The starting design is a 65-residue minibinder that lays three helices and a loop against a helical face of its target, a bacterial RsbT co-antagonist protein RsbRD N-terminal domain-containing protein.

Target: MDSELKRAHPGHEASVLTRLVNLIEGDAGDLTKSWLAQVRHDASLPNYQRLDNSELYNRAYRVYSHLGKWISRETTKEEIARDYIALGAQRRKEGFALSEVIQALFLIRRTLWRKIMDEGLLDTTYDLYQAIELNDRVTLFFDRAVFFTAVGYERGA

Starting design: DDDDDDDEEFQAQVYSFLDEIDDDSAVRLFRILARNGFRRLVYLFLKYARDRGNYDLLRRLRRAL

The two are predicted to dock like this:
Amino acid sequence: MDSELKRAHPGHEASVLTRLVNLIEGDAGDLTKSWLAQVRHDASLPNYQRLDNSELYNRAYRVYSHLGKWISRETTKEEIARDYIALGAQRRKEGFALSEVIQALFLIRRTLWRKIMDEGLLDTTYDLYQAIELNDRVTLFFDRAVFFTAVGYERGA
Amino acid sequence: DDDDDDDEEFQAQVYSFLDEIDDDSAVRLFRILARNGFRRLVYLFLKYARDRGNYDLLRRLRRAL
């Protein structure tokens, strides 16, 4: 029998959300391959389709493989802003249309959400509540990423 | 512990940027965001136009939905 030092269940929420994040990060390679396939068949992304998969791979893989970092409350808002402002300026320099850049980011988010739904992690009310929390955090990250990409793009290089 | 402060800060950053660009650029960006389902940003652009009393921009944004 455990000691008299019982505690509340604070780790229960962190455990479920952490499990979802770890599942996604562990499958980052397969998620990235799914994203590449969507890019190849999306008529709105002609300039992305001209790049080799090796040139595109890390654009999605970096998001999926470090998802916990990007959605963490400990990630500084300035770090996200700086990185995605730089991304937007670079994409303008490379000759991408802003609509393509934003669509490519949207596809990263859509592939991630499809993975969550496909894993059947929403079997209980508690799982649903935690998946909603994850979705809120992911949505906040992508809103910021897209906005600061647009900022960097519009300010030019 | 500062999620609400983060939302207010993000709104301020969106407003500051929209103050920097012309209405044509704002409408062009808004159309891209709406098409790709970035609903929070769409809301913030509409709120910006209303809060600034720029009703010409607000009308143009609503037509772009």

The binder's first helix brings Phe10, Val14 and Phe17 against the target's Phe147, which Leu41 reaches from the third helix. Further round, the binder's Ile32, Asn36 and Phe38 surround the target's Ile102. Salt bridges flank these patches, joining the binder's Asp6 and Glu9 to the target's Lys77, and its Glu20 to Arg155. All structures and outcomes here are a model's predictions, unverified by experiment. Each mutant alters the binder and is compared with the running best, initially this design.

Q: What do p.Gln13Phe and p.Ile32Leu do together?

A: The mutant ranks far lower. In the first helix, Phe13 adds the target's Phe147 to glutamine's contact with Phe148; in the second, Leu32 keeps isoleucine's partners, Leu98, Ser99 and Ile102. Elsewhere, the binder's Asp6, Phe10 and Asn36 lose contacts, suggesting a shifted fit, but neither mutation can be singled out.

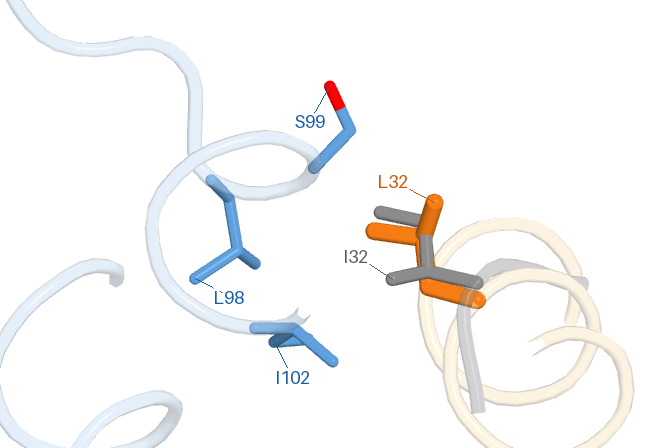
The mutation p.Ile32Leu beside target Leu98, Ser99 and Ile102, with the old side chain gray, the new one orange and target residues blue. Dashes in these pictures mark polar contacts in a single prediction; the description keeps to bonds found in a majority of the models.

Q: How do p.Asn36Met and p.Leu41Lys fare?

A: They are predicted to weaken binding greatly, and the model cannot place the mutant reliably. Asn36 originally meets the target's Ile102, Gln103 and Phe106, while Leu41 meets Asp143 and Phe147. A charge beside that ring may be costly, though methionine could also be responsible.

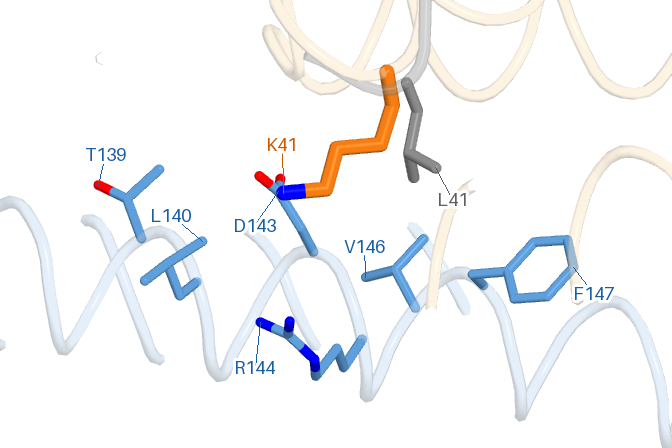
The mutation p.Leu41Lys, laid onto the earlier pose, near target Asp143 and Phe147.

Q: What follows from p.Phe17Leu?

A: It ranks far lower, with no dependable bound structure. Phe17 spans the target's Phe147, Val151 and Glu154. Leucine is also hydrophobic, but probably cannot cover that surface as a flat ring does.

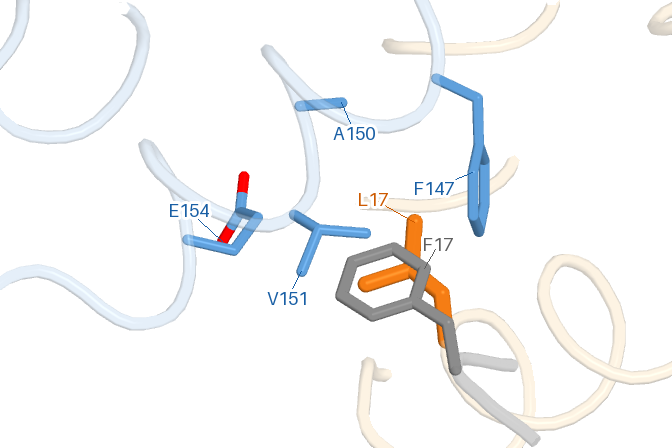
The mutation p.Phe17Leu beside target Phe147, Val151 and Glu154.

Q: And p.Phe17Ile with p.Glu20Asn?

A: Predicted binding weakens sharply, and the placement is uncertain. The first helix gives up both a ring and the charge that pairs with the target's Arg155; either loss could matter.

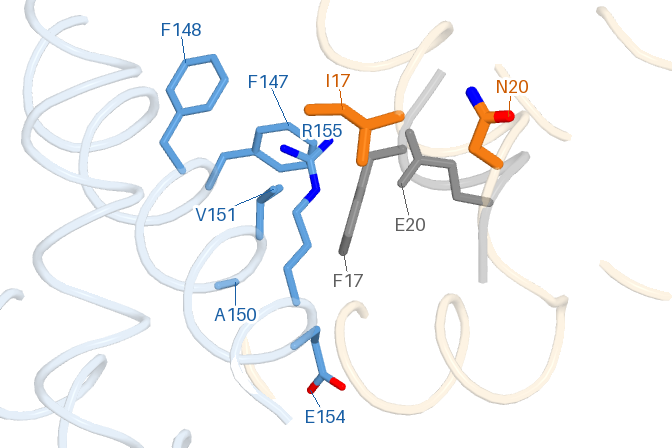
The mutations p.Phe17Ile and p.Glu20Asn near target Phe147, Val151 and Arg155.

Q: What does p.Asn36Glu do?

A: This mutant ranks much lower. Glu36 keeps the target's Gln103 but loses Ile102 and Phe106, and the binder's Asp6 and Phe10 also shed contacts. A longer, charged side chain seems ill suited to this largely nonpolar spot.

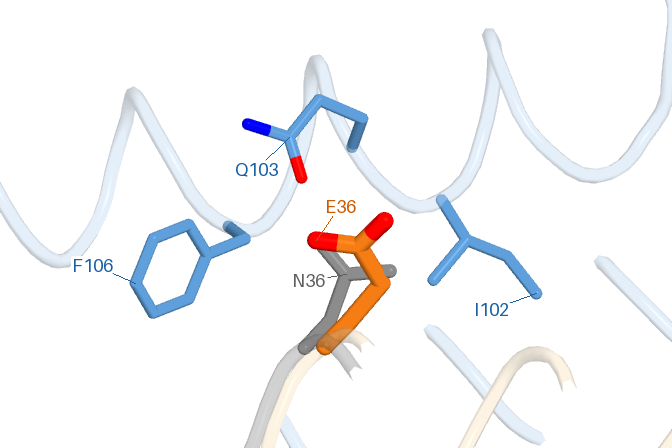
The mutation p.Asn36Glu beside target Ile102, Gln103 and Phe106.

Q: What comes of p.Asp3Asn with p.Gln13Asp?

A: The pair ranks higher, and both mutations enter the running best. Asn3 gives up aspartate's salt bridge to the target's Arg73. Asp13 trades glutamine's contact with Phe148 for a salt bridge to the target's Lys77, which the binder's Asp6 releases, along with its hydrogen bond to Arg144. An acid may serve that lysine better from position 13, but neither mutation is tested alone.

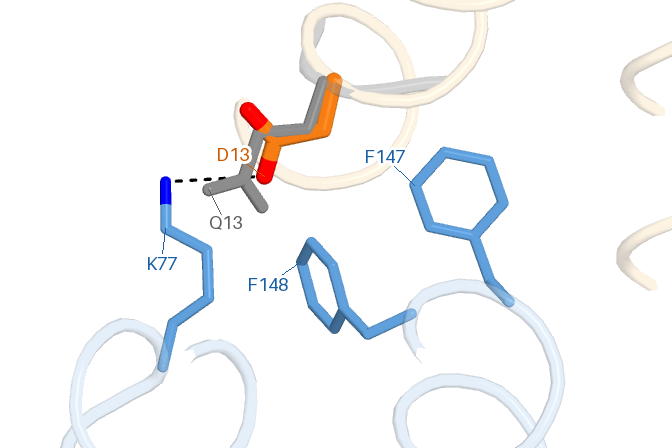
The mutation p.Gln13Asp near target Lys77, Phe147 and Phe148.

Q: How does p.Phe17Ile fare alongside p.Phe38Thr?

A: The mutant ranks far below the new running best. Ile17 retains the target's Phe147 and Val151 but loses Glu154. In the loop, Phe38 reaches the target's Ile102, Phe106, Phe142 and Val146, whereas Thr38 reaches only Phe106. Thinner hydrophobic packing is a likely cause, though the two effects cannot be separated.

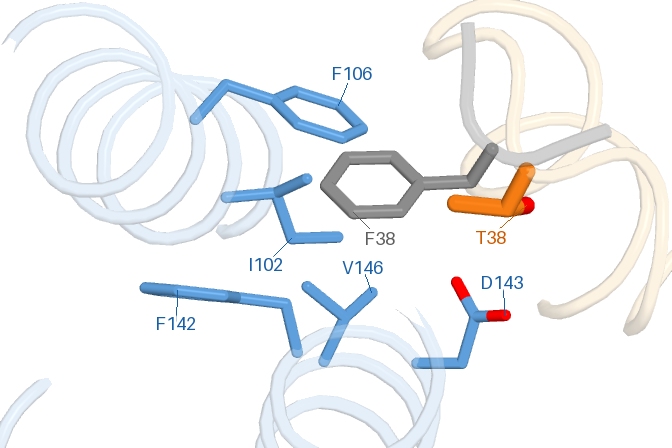
The mutation p.Phe38Thr near target Ile102, Phe106, Phe142 and Val146.

Q: What about p.Phe17Trp with p.Ile32Lys?

A: Together they are predicted to weaken binding severely, leaving no trustworthy pose. Tryptophan may crowd the surface by the target's Phe147, or lysine may bring an unwelcome charge to Leu98 and Ile102.

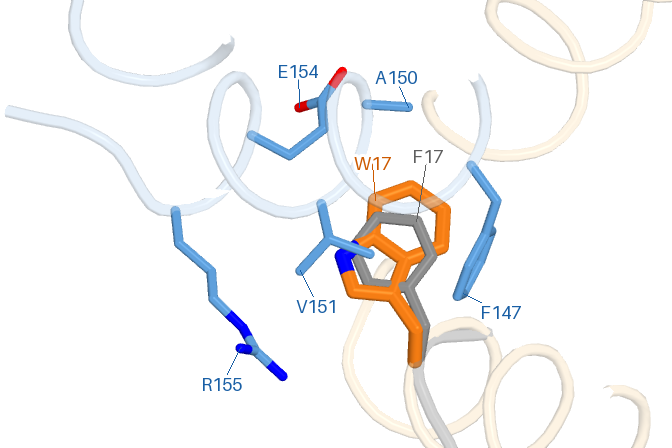
The mutation p.Phe17Trp, laid onto the earlier pose, near target Phe147, Val151 and Glu154.

Q: What is the effect of p.Asp1Ser?

A: The ranking is essentially unchanged, and the mutation is not kept. Neither residue makes lasting contact with the target from the binder's tip, which probably explains the indifference.

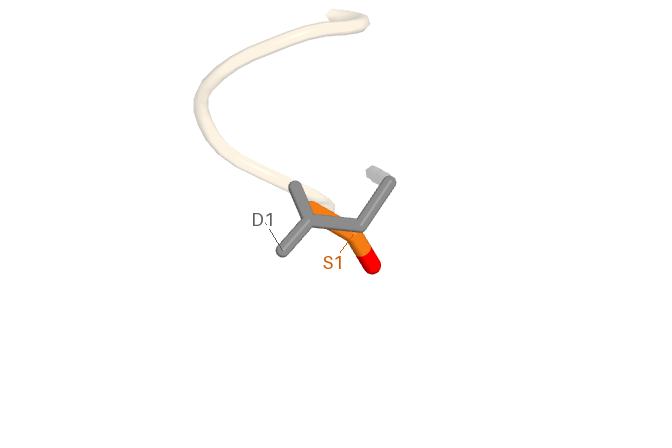
The mutation p.Asp1Ser, with no target residue close enough to draw.

Q: Where do p.Val14Thr and p.Glu20Leu leave the design?

A: It ranks far lower and cannot be docked with confidence. Threonine puts a hydroxyl where valine touches the target's Phe147, and leucine cannot form glutamate's salt bridge to Arg155. This mutant alone cannot distinguish their effects.

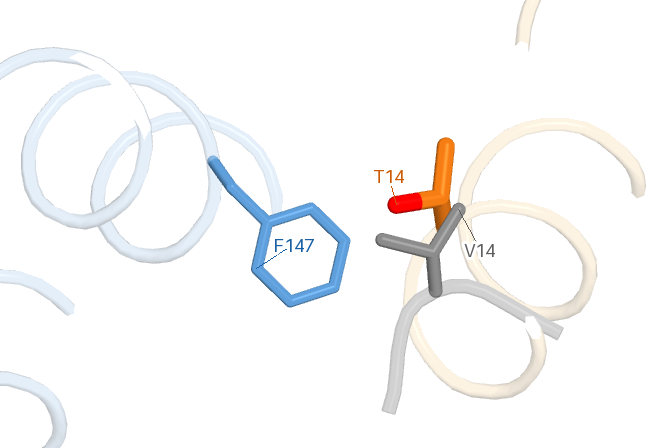
The mutation p.Val14Thr beside target Phe147.

Q: What happens with p.Phe17Asp?

A: It is predicted to weaken binding drastically, and the bound arrangement is unresolved. Aspartate removes the ring from the target's Phe147 and Val151 and would put a negative charge near Glu154. Both effects are plausibly unfavorable.

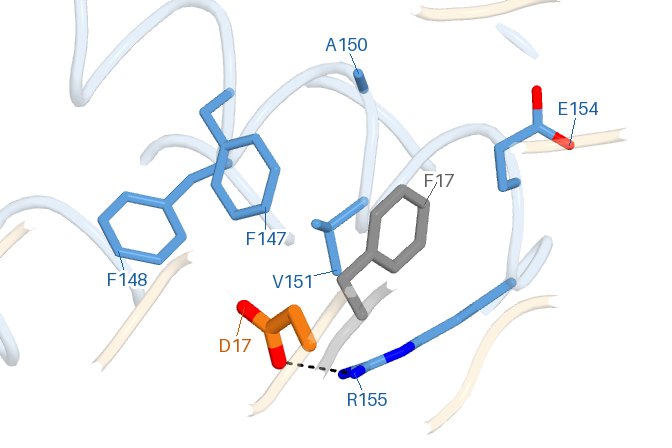
The mutation p.Phe17Asp near target Phe147, Val151 and Glu154.

Q: How does p.Leu41Asn compare?

A: It ranks lower. Leucine's contact with the target's Phe147 gives way to hydrogen bonding with Asp143, and the binder's Asp13 loses its salt bridge to Lys77. Polar groups must shed water to pair up, so the new bonds may not repay what is lost.

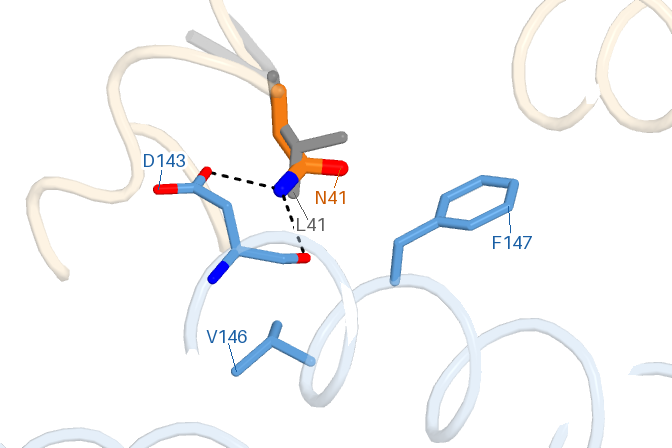
The mutation p.Leu41Asn beside target Asp143, Val146 and Phe147.

Q: What does p.Asn36Glu do in the current running best?

A: Again the mutant ranks far lower. This time Glu36 keeps the target's Phe106 and makes a backbone hydrogen bond to Arg109, but loses Ile102 and Gln103. Different contacts with the same outcome suggest that glutamate fits poorly either way.

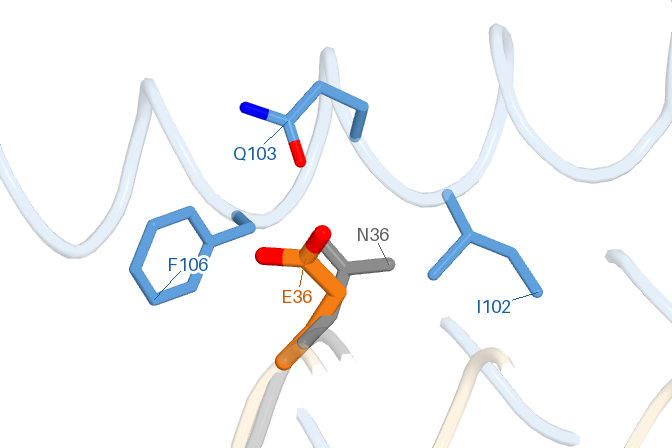
The mutation p.Asn36Glu near target Ile102, Gln103 and Phe106.

Q: And p.Ile32Phe?

A: Predicted binding is much weaker, with no convincing placement. Isoleucine nestles against the target's Leu98, Ser99 and Ile102, where a rigid ring may not fit. Shape appears to matter as well as hydrophobicity.

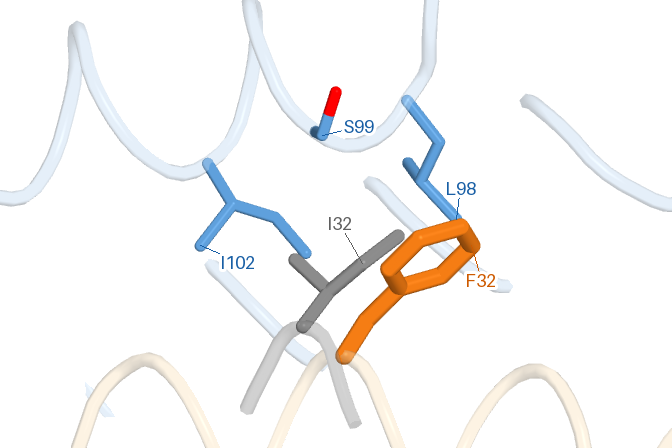
The mutation p.Ile32Phe beside target Leu98, Ser99 and Ile102.

Q: How does p.Phe17Tyr turn out?

A: It ranks about level, so Phe17 stays. Tyr17 holds the target's Phe147 and Val151, though it loses Glu154. Isoleucine keeps those same partners in a far lower-ranking double mutant, so the six-membered ring itself is probably what counts.

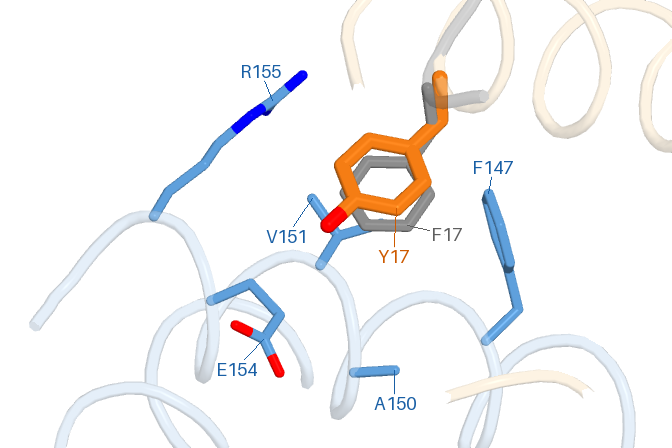
The mutation p.Phe17Tyr near target Phe147, Val151 and Glu154.

Q: What does p.Glu20Leu do on its own?

A: The mutant ranks far lower. The salt bridge to the target's Arg155 disappears, and leucine finds no steady partner, suggesting that the charge pair anchors this end of the helix. This mutation could account for the earlier result with p.Val14Thr, leaving threonine's effect unknown.

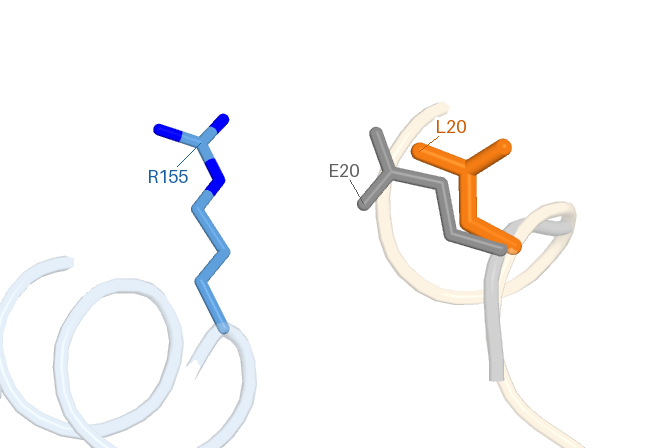
The mutation p.Glu20Leu beside target Arg155.

Q: What results from p.Leu33Tyr?

A: It is predicted to strengthen binding and joins the running best. From the second helix, leucine only grazes the target's Ile102 and Val146. Tyrosine settles against both and hydrogen-bonds to the backbone of Val146. Filling that space while satisfying the hydroxyl apparently outweighs the contacts lost between binder Asn36 and target Ile102, and between binder Phe38 and target Phe142.

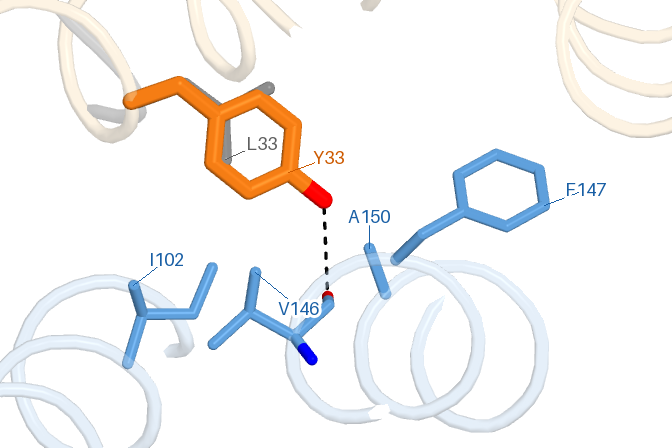
The mutation p.Leu33Tyr near target Ile102, Val146, Phe147 and Ala150.

Q: What about p.Val14Ala?

A: The ranking barely moves, and valine stays. Alanine still touches the target's Phe147, which the binder's Asp13 now also reaches, so valine's extra bulk seems dispensable.

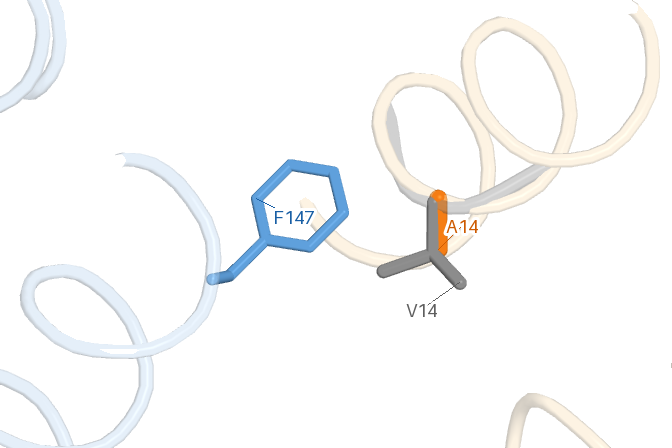
The mutation p.Val14Ala beside target Phe147.

The overall best carries p.Asp3Asn, p.Gln13Asp and p.Leu33Tyr. It ranks far higher than the start, and its interface is modelled with confidence.

Final design: DDNDDDDEEFQADVYSFLDEIDDDSAVRLFRIYARNGFRRLVYLFLKYARDRGNYDLLRRLRRAL

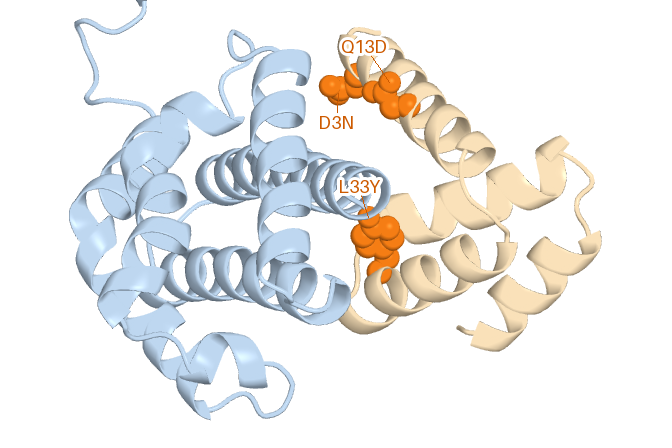
The final complex, with the target pale blue, the binder pale orange and side chains that differ from the start as orange spheres.

The predictions favor a binder that covers two hydrophobic patches. Around the target's Phe147 and Val151, they favor phenylalanine or tyrosine at binder position 17, leucine at 41 and a small nonpolar residue at 14; Phe10 also lies here but is untested. Around the target's Ile102, Phe106 and Val146, they favor isoleucine at 32, asparagine at 36 and tyrosine at 33, whose hydroxyl reaches the backbone. Phe38 looks worth keeping, though it is changed only in a double mutant.

At the rim, the predictions favor acids facing the target's bases: Glu20 for Arg155 and, less certainly, Asp13 for Lys77. They disfavor leucine or aspartate at 17, phenylalanine at 32, glutamate at 36, leucine at 20, and trading hydrophobic contact at 41 for hydrogen bonds.